# Fitting a nanobody between a helix and a strand

How does a binder cover an oily patch when polar groups crowd its edges? That is the problem posed by this site on a DUF1818 domain-containing protein from Cyanobacteriota. A helix and a strand present leucines, isoleucines, an alanine and a cysteine, with glutamines and glutamates close by. Burying nonpolar surface pays, but any polar group that loses its water needs a new partner.

The target sequence: MSRILKSGEGWRLGWDATASEFKGLVGGNDWAIELTEEEWNDFRRLSDQLHEALQQIAQELMDEERISCELESDRIWLEAEGFPNAYSLRLIVQSGRRAEGYWENALELRQALNTIEGF

The starting binder, a nanobody (VHH) of 121 residues: EVQLLESGGGLVQPGGSLRLSCAASGFTIGDYTMSWVRQAPGKGPEWVSGIEGRYGIKYYAASVKGRFTISRDNSKNTLYLQMNSLRAEDTAVYYCAREEGYLGGLGGGPRGQGTLVTVSS

Predicted structure:
């Protein structure tokens, strides 16, 4: 059973299906947050929803305005801010333990997240 | 008939807070994107914040991010805007609007009569 590791400018993703508690990892250059499978699934789902929302609101506004959108589940809070092709992402883990992560540009991270079959 | 009734406006000092309410009738707010739009004297309408009906995604214009919080109570069919750290430039009539698209902001959906917020220096 191999661990999946992906990285790019300012971001890292890890997945290890054999881990007992924290199967997922998200991070930046000098920080990382371990995620349970449920937190990982929420992060993947909410990041997709915020991406789509940012695309749609940008089409409906008449000017190129910077927009903040946020969504939460029972386990995480997630915020995307910026433009459809260049937005920051902020993650707060709310379940039991507190952790916060921030990516200045999350487009590449989100695309990479969708390539990991973490389930 | 669709009705939206804003309330909670008033006079407040810079740095102060207000909570606006919008009571809706004739439709279920949870089925629609709902927005707050404001219009200062002599200016055009400016979209402030919205809440998407399906997932409850909250949207904020850059000018109010971190200071204003949109929310709703679907059991009371009521939309809210909590406004903190108010500034003189927030002075405007605030309207609650039902969006006819995904998030129109400045679109042509129903809106109420507005509630005046004055931030007095």
């Amino acid at each position: 059973m191999s661990r999946i590791l992906k990285s790019g400018e300012g971001w890292r993703l890890g997945w290890d299906a054999t881990a007992s508690e924290f199967k997922g990892l998200v991070g930046g250059n000098d920080w990382a947050i371990e995620l349970t499978e449920e937190e990982w699934n929420d992060f993947r789902r909410l990041s997709d929803q915020l991406h789509e929302a940012l695309q749609q609101i940008a089409q409906e506004l008449m000017d190129e305005e910077r927009i903040s959108c946020e969504l939460e589940s029972d386990r995480i809070w997630l915020e995307a801010e910026g433009f459809p092709n260049a937005y920051s992402l902020r993650l707060i883990v709310q379940s039991g333990r507190r952790a916060e992560g921030y990516w200045e540009n999350a487009l590449e991270l989100r695309q990479a997240l969708n390539t990991i079959e973490g389930f | 008939e669709v009705q939206l009734l804003e309330s909670g406006g008033g006079l407040v000092q810079p740095g102060g807070s207000l909570r606006l309410s919008c009571a809706a009738s004739g439709f279920t707010i949870g089925d629609y994107t709902m927005s707050w739009v404001r219009q200062a004297p002599g200016k055009g309408p400016e979209w402030v914040s919205g809440i998407e009906g399906r997932y409850g995604i909250k949207y904020y214009a850059a000018s109010v991010k971190g200071r204003f919080t949109i929310s709703r109570d679907n059991s009371k069919n009521t939309l809210y805007l909590q406004m903190n750290s108010l500034r003189a430039e927030d002075t405007a009539v605030y309207y609650c609007a039902r969006e006819e698209g995904y998030l129109g902001g400045l679109g042509g959906g129903p809106r109420g009569q507005g509630t005046l917020v004055t931030v007095s220096s």

Every structure and outcome here is computed, and none comes from a binding measurement. Residues are numbered sequentially along each chain, not by an antibody scheme, and both chains happen to have an Ile57.

In the starting model, the binder's Lys58 and Tyr60 form backbone hydrogen bonds with the target strand, and its Lys65 makes salt bridges to target Glu79 and Glu81. The CDR2 loop lays side chains across helix and strand, while CDR3 meets the helix around target Glu60. Each variant is built on the best design so far, called the template, and compared with it.

## Ile57→Lys/Lys58→Val/Tyr59→Phe

In CDR2, Ile57 rests against target Gln49, Ala53 and Leu71, Lys58 pairs backbones with target Glu70, and Tyr59 covers target Ala53, Ile57, Ile67 and Cys69. Does swapping them for lysine, valine and phenylalanine affect binding?

It seems to: predicted binding weakens, and the template stays. The nanobody docks differently, with Phe59 against target Asp30 and Val58 lacking a stable partner. Lys57 hydrogen-bonds to the backbone of target Asn29 but sits near the like charge of target Arg12. A charge may be unwelcome on the original nonpolar patch, though no swap is tested alone.

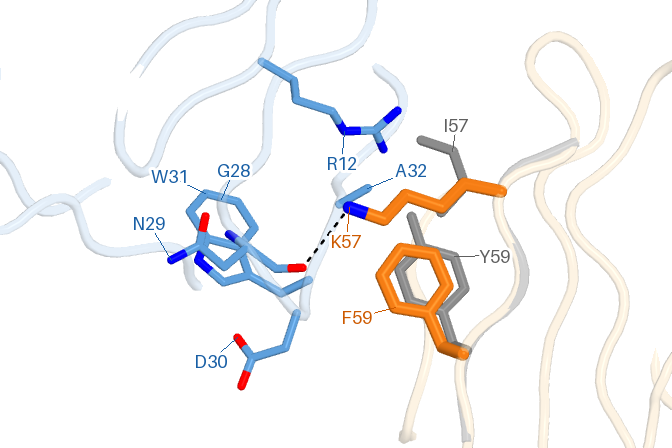
Tyr59→Phe and Ile57→Lys near target Arg12, Asn29 and Asp30, with the old binder laid onto the new pose, old side chains gray, new ones orange and target residues blue. Throughout, dashed lines are the polar contacts of just the one model drawn; the description keeps to bonds found in a majority of the models.

## Gly56→His/Ile57→Tyr/Tyr102→Lys

Binder Gly56 grazes target Glu70 and Leu71, next to where binder Ile57 sits. In CDR3, Tyr102 lies along target Ala53, Gln56 and Glu60, its backbone hydrogen-bonded to that glutamate. Is the variant with these three swaps a poorer binder?

Yes, it is predicted to be poorer, and it is dropped. Tyr57 finds plenty to touch, including target Leu50, Cys69 and the Gln49 backbone. But His56 and Lys102 only skim the target, and binder Tyr55 loses target Gln49. The losses may outweigh what the new ring adds.

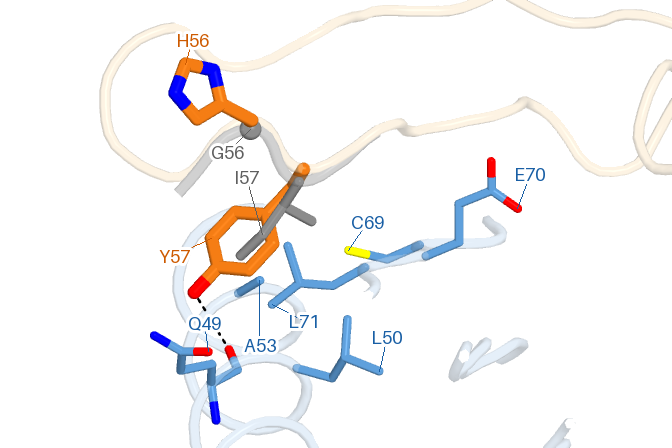
Ile57→Tyr and Gly56→His with target Gln49, Leu50, Ala53, Cys69 and Leu71.

## Ile57→Trp/Tyr102→Thr

Here the binder's Ile57, beside target Ala53 and Leu71, grows into tryptophan, while Tyr102 on the target helix shrinks to threonine. Is binding worse or better?

Far worse, by prediction, so the template stands. The model cannot place this binder reliably, leaving no contacts to read. Tryptophan may be too bulky for the space, but threonine's share is unknown.

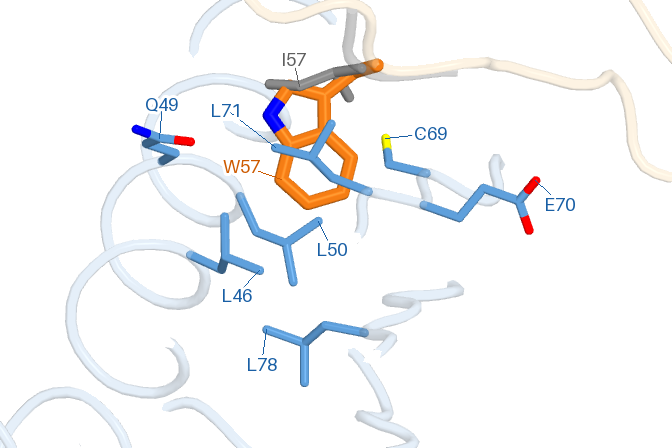
Ile57→Trp with target Leu46, Gln49, Leu50, Cys69, Leu71 and Leu78.

## Ile57→Arg/Leu103→Trp

Binder Leu103 leans on target Ile57 and hydrogen-bonds through its backbone to target Glu60. It becomes tryptophan, while arginine takes binder Ile57's place by target Leu71. Tighter or looser?

Much looser, the prediction says, and neither swap is kept. No trustworthy arrangement of the complex emerges. As with lysine, a charge at binder position 57 is a plausible culprit, although the large ring at 103 could also interfere.

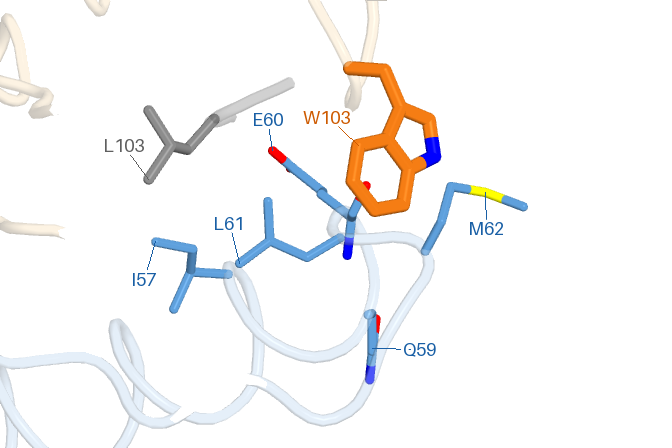
Leu103→Trp, laid onto the template's pose, near target Ile57, Glu60 and Leu61.

## Arg54→Lys

The binder's Arg54 belongs to CDR2 but has no lasting contact with the target. Does lysine here help, hurt or make no difference?

It is predicted to be neutral, so arginine stays. Lys54 is equally unengaged, and keeping the same charge outside the interface presumably changes little.

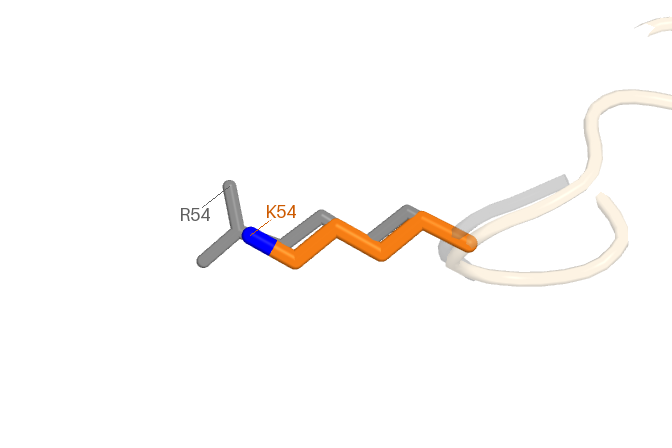
Arg54→Lys, with no target residue near enough to draw.

## Gly104→Ser

In CDR3, Gly104 only brushes target Glu60. How would binding shift if it became serine?

It would probably not shift, and the template keeps glycine. Ser104 does settle against Glu60, hydrogen-bonding through both backbone and side chain. Those bonds may only repay the cost of taking polar groups out of water.

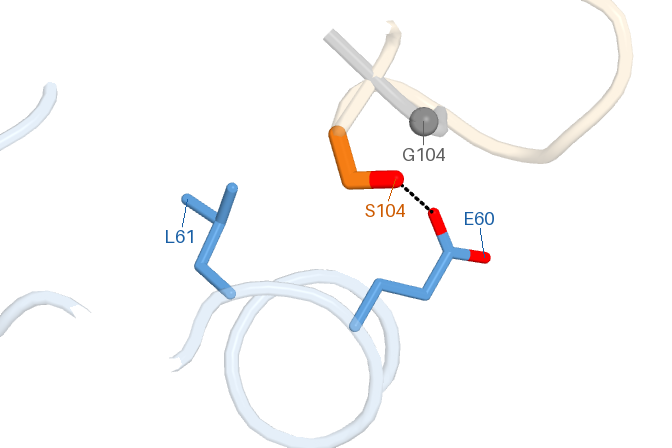
Gly104→Ser beside target Glu60 and Leu61.

## Ile57→Val/Tyr102→Ile

Binder Ile57, against target Gln49, Ala53 and Leu71, loses a carbon, and Tyr102 gives up the ring it lays along the helix. Does this pair of swaps affect binding?

It doesn't appear to in the prediction, and the template is unchanged. Val57 nestles against target Leu50, Ala53 and Leu71, while Ile102 hardly reaches target Glu60. This suggests that a compact, branched hydrophobe suffices at 57 and that the ring at 102 is dispensable.

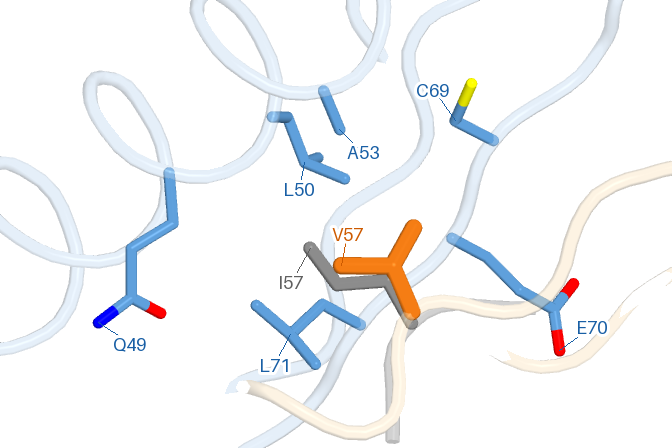
Ile57→Val with target Gln49, Leu50, Ala53 and Leu71.

## Tyr59→Leu/Leu103→Phe

Binder Tyr59 spans target Ala53, Ile57, Ile67 and Cys69, and binder Leu103 meets the same target Ile57. Is a variant with leucine at 59 and phenylalanine at 103 a poorer binder?

No, it is predicted to be a better one, and it becomes the template. Leu59 keeps the tyrosine's partners except Ala53. Phe103 presses on target Ile57 and Glu60 and retains the backbone bond, while framework Ala62 gains a backbone pairing with target Arg66. A slimmer residue at 59 may let the binder settle along the strand as the new ring covers the helix, but the credit belongs to the pair.

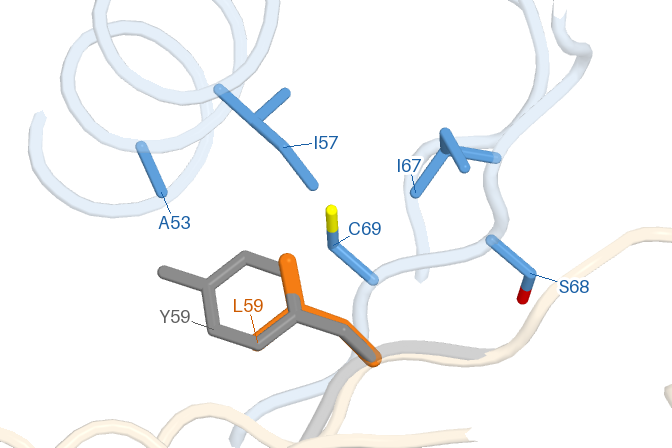
Tyr59→Leu among target Ala53, Ile57, Ile67 and Cys69.

## Gly104→Ser alongside Leu59 and Phe103

In this template, the binder's Gly104 makes a backbone hydrogen bond to target Glu60. Is binding worse or better with serine in this setting?

Better, as computed, and Ser104 is carried forward. It keeps the backbone bond and adds one from its hydroxyl, while binder Tyr102 comes away from target Ala53 and Gln56. Serine made the same bonds when it was neutral, so they alone don't explain the gain. Perhaps the altered loop now holds it in a more favorable position.

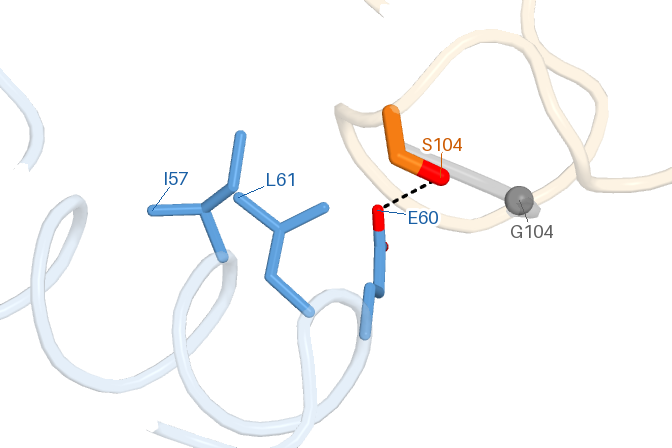
Gly104→Ser near target Ile57, Glu60 and Leu61, with the old binder laid onto the new pose.

## Tyr102→Ser

The binder's Tyr102 now rests only on target Glu60. Is binding tighter or looser once it is cut down to serine?

Neither, really: predicted binding is about the same, and the swap is not adopted. Ser102 still touches Glu60, so the ring seems to add little.

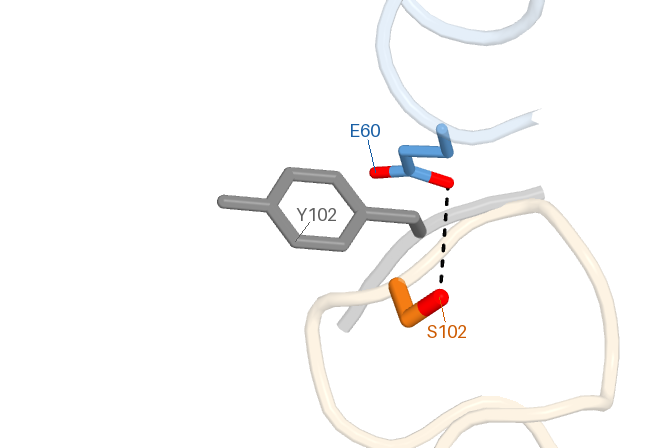
Tyr102→Ser next to target Glu60.

## Tyr55→Gln/Lys58→Asp

Binder Tyr55 lies against target Gln49, and binder Lys58 pairs backbones with target Glu70. Do glutamine and aspartate in their places help, hurt or do nothing?

They hurt badly in the prediction, which gives no dependable pose, and both are discarded. Aspartate would put a negative charge near Glu70 and generally suits strands poorly. That could disturb the pairing, though losing the ring at 55 may contribute.

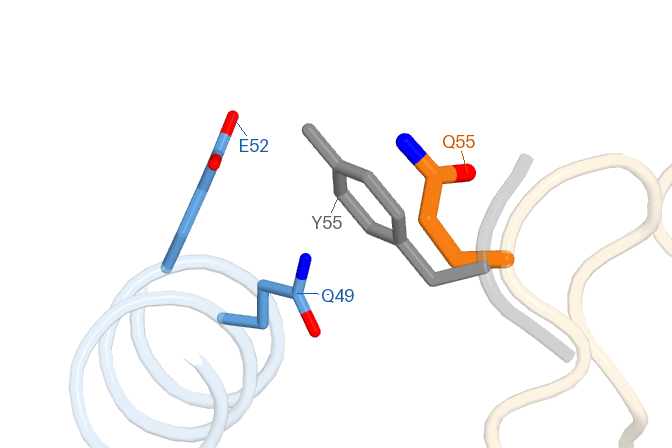
Tyr55→Gln, laid onto the template's pose, beside target Gln49 and Glu52.

## Ile57→Asp/Phe103→Tyr

Binder Ile57 sits among target Gln49, Leu50, Ala53 and Leu71, while Phe103 now covers target Ala53, Gln56, Ile57 and Glu60. How would binding shift with aspartate and tyrosine here?

It would likely weaken sharply, so the template holds. The model finds no convincing placement. Both swaps bring polar groups to largely nonpolar surface, and burying a carboxylate is probably the costlier demand.

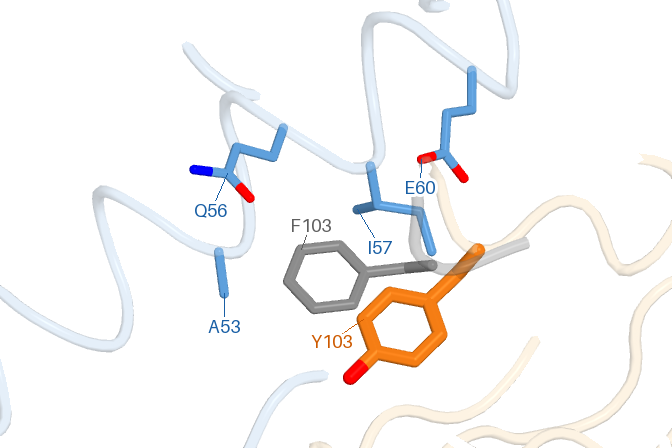
Phe103→Tyr, laid onto the template's pose, with target Ala53, Gln56, Ile57 and Glu60.

## Ile29→Phe/Tyr55→Ile/Tyr102→Ser

Ile29 in CDR1 has no regular target partner, while the binder's Tyr55 touches target Gln49 and its Tyr102 touches target Glu60. Does swapping all three affect binding?

It seems to: predicted binding improves, and this variant becomes the template. Ile55 reaches target Leu71 as well as Gln49, Ser102 stays on Glu60, and binder Gly101 gains a backbone hydrogen bond to target Gln56. Phe29 remains off the interface. Since serine alone was neutral, the added nonpolar contact at 55 is an attractive explanation, but an unproven one.

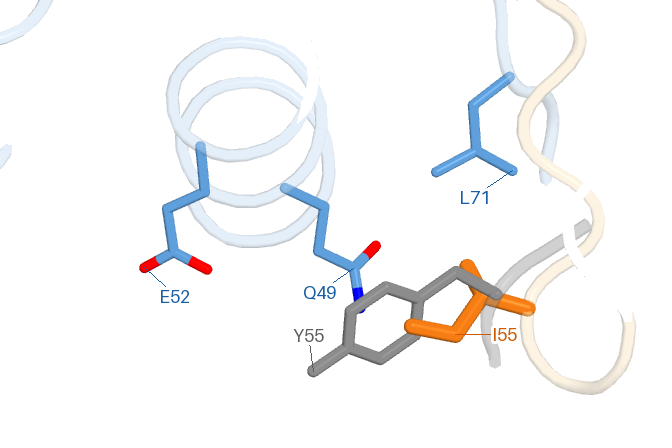
Tyr55→Ile with target Gln49, Glu52 and Leu71.

## Leu59→Phe

The binder's Leu59 fits against target Ile57 and Cys69. Is the phenylalanine variant a poorer binder than the template?

Yes, it is modelled as poorer, and leucine stays. Phe59 adds contact with target Ala53, but binder Ser104 loses its side-chain bond to target Glu60. A ring here may nudge CDR3 out of position, which would fit the earlier gain when tyrosine left.

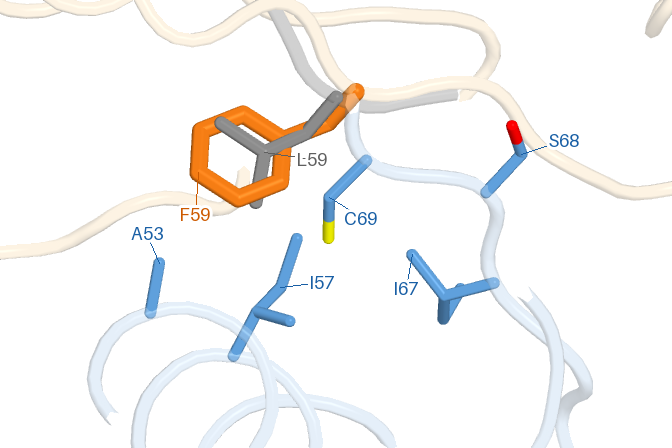
Leu59→Phe among target Ala53, Ile57, Ile67 and Cys69.

## Ile55→Asn

Binder Ile55 bridges target Gln49 and Leu71. Is binding worse or better with asparagine, which is similar in size but polar?

Worse, according to the prediction, so isoleucine is retained. Asn55 makes only glancing contact with either partner. This single swap suggests that position 55 contributes through nonpolar packing.

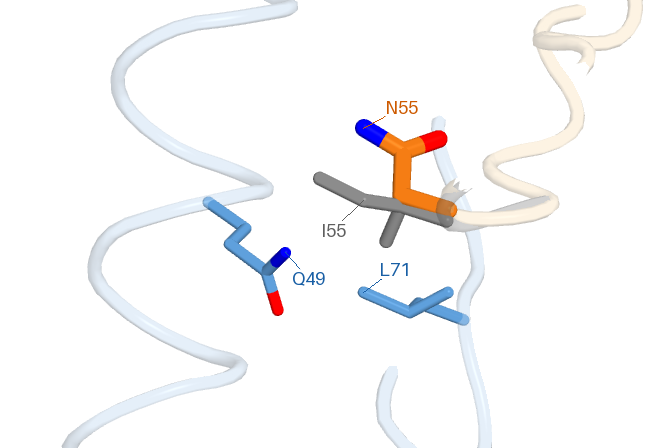
Ile55→Asn beside target Gln49 and Leu71.

## Gly56→Ala/Ser104→Tyr/Leu106→Asp

On the binder, Gly56 skims target Glu70 and Leu71, Ser104 hydrogen-bonds to target Glu60, and Leu106 just reaches target Leu61. Tighter or looser after swapping all three?

Predicted binding is far looser, and the variant is set aside. Ala56 touches as lightly as glycine did, and Asp106 finds no stable partner. Tyr104 spreads over target Ile57, Glu60 and Leu61 but lacks serine's side-chain bond. In the framework, Trp47 loses target Ile57 and Leu61, and Ala62 loses its pairing with target Arg66. The tyrosine may be displacing Trp47, though the other swaps cannot be cleared.

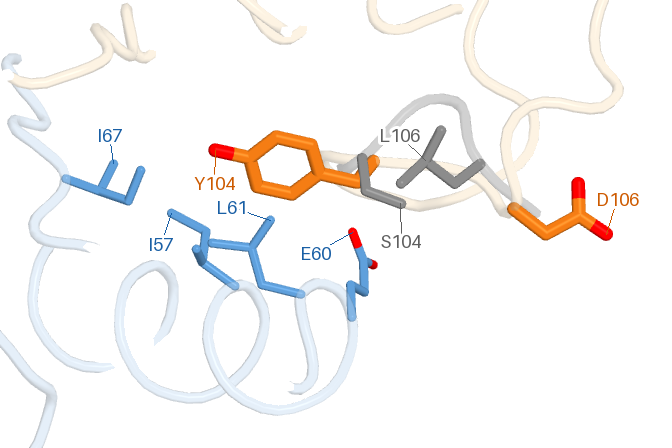
Ser104→Tyr and Leu106→Asp with target Ile57, Glu60, Leu61 and Ile67.

## What this target wants from a binder

The best design carries Ile29→Phe/Tyr55→Ile/Tyr59→Leu/Tyr102→Ser/Leu103→Phe/Gly104→Ser. It is predicted to bind far better than the starting nanobody, with a confidently modelled interface.

Its sequence: EVQLLESGGGLVQPGGSLRLSCAASGFTFGDYTMSWVRQAPGKGPEWVSGIEGRIGIKLYAASVKGRFTISRDNSKNTLYLQMNSLRAEDTAVYYCAREEGSFSGLGGGPRGQGTLVTVSS

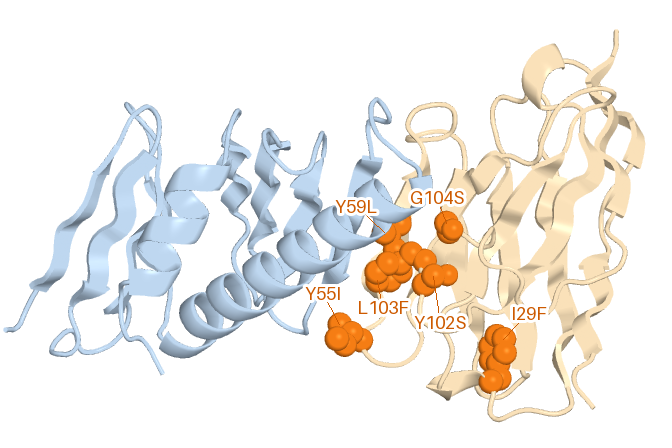
The whole final complex, with the target pale blue, the binder pale orange and side chains that differ from the start as orange spheres.

The predictions favor aliphatic side chains in CDR2: isoleucine at 55, isoleucine or perhaps valine at 57, and leucine at 59. Together they cover the surface around target Leu50, Ala53, Ile57, Cys69 and Leu71. In CDR3, they favor phenylalanine at 103 against the helix and, in that setting, a small hydrogen-bond donor at 104 for target Glu60. Position 102 needs no ring.

The favored design also keeps the backbones of binder Lys58, Tyr60 and Ala62 paired with target Glu70, Ser68 and Arg66. Its Trp47 covers target Ile57, Leu61 and Ile67, and its Lys65 forms a salt bridge with target Glu79.

The clearest things to avoid are phenylalanine at binder position 59 and asparagine at 55, each predicted to weaken binding alone. Charged or aromatic residues at 57, aspartate at 58 and tyrosine at 104 also look risky, though they appear only alongside other swaps. Overall, the predictions favor side chains that cover the oily patch without disturbing the hydrogen bonds around it.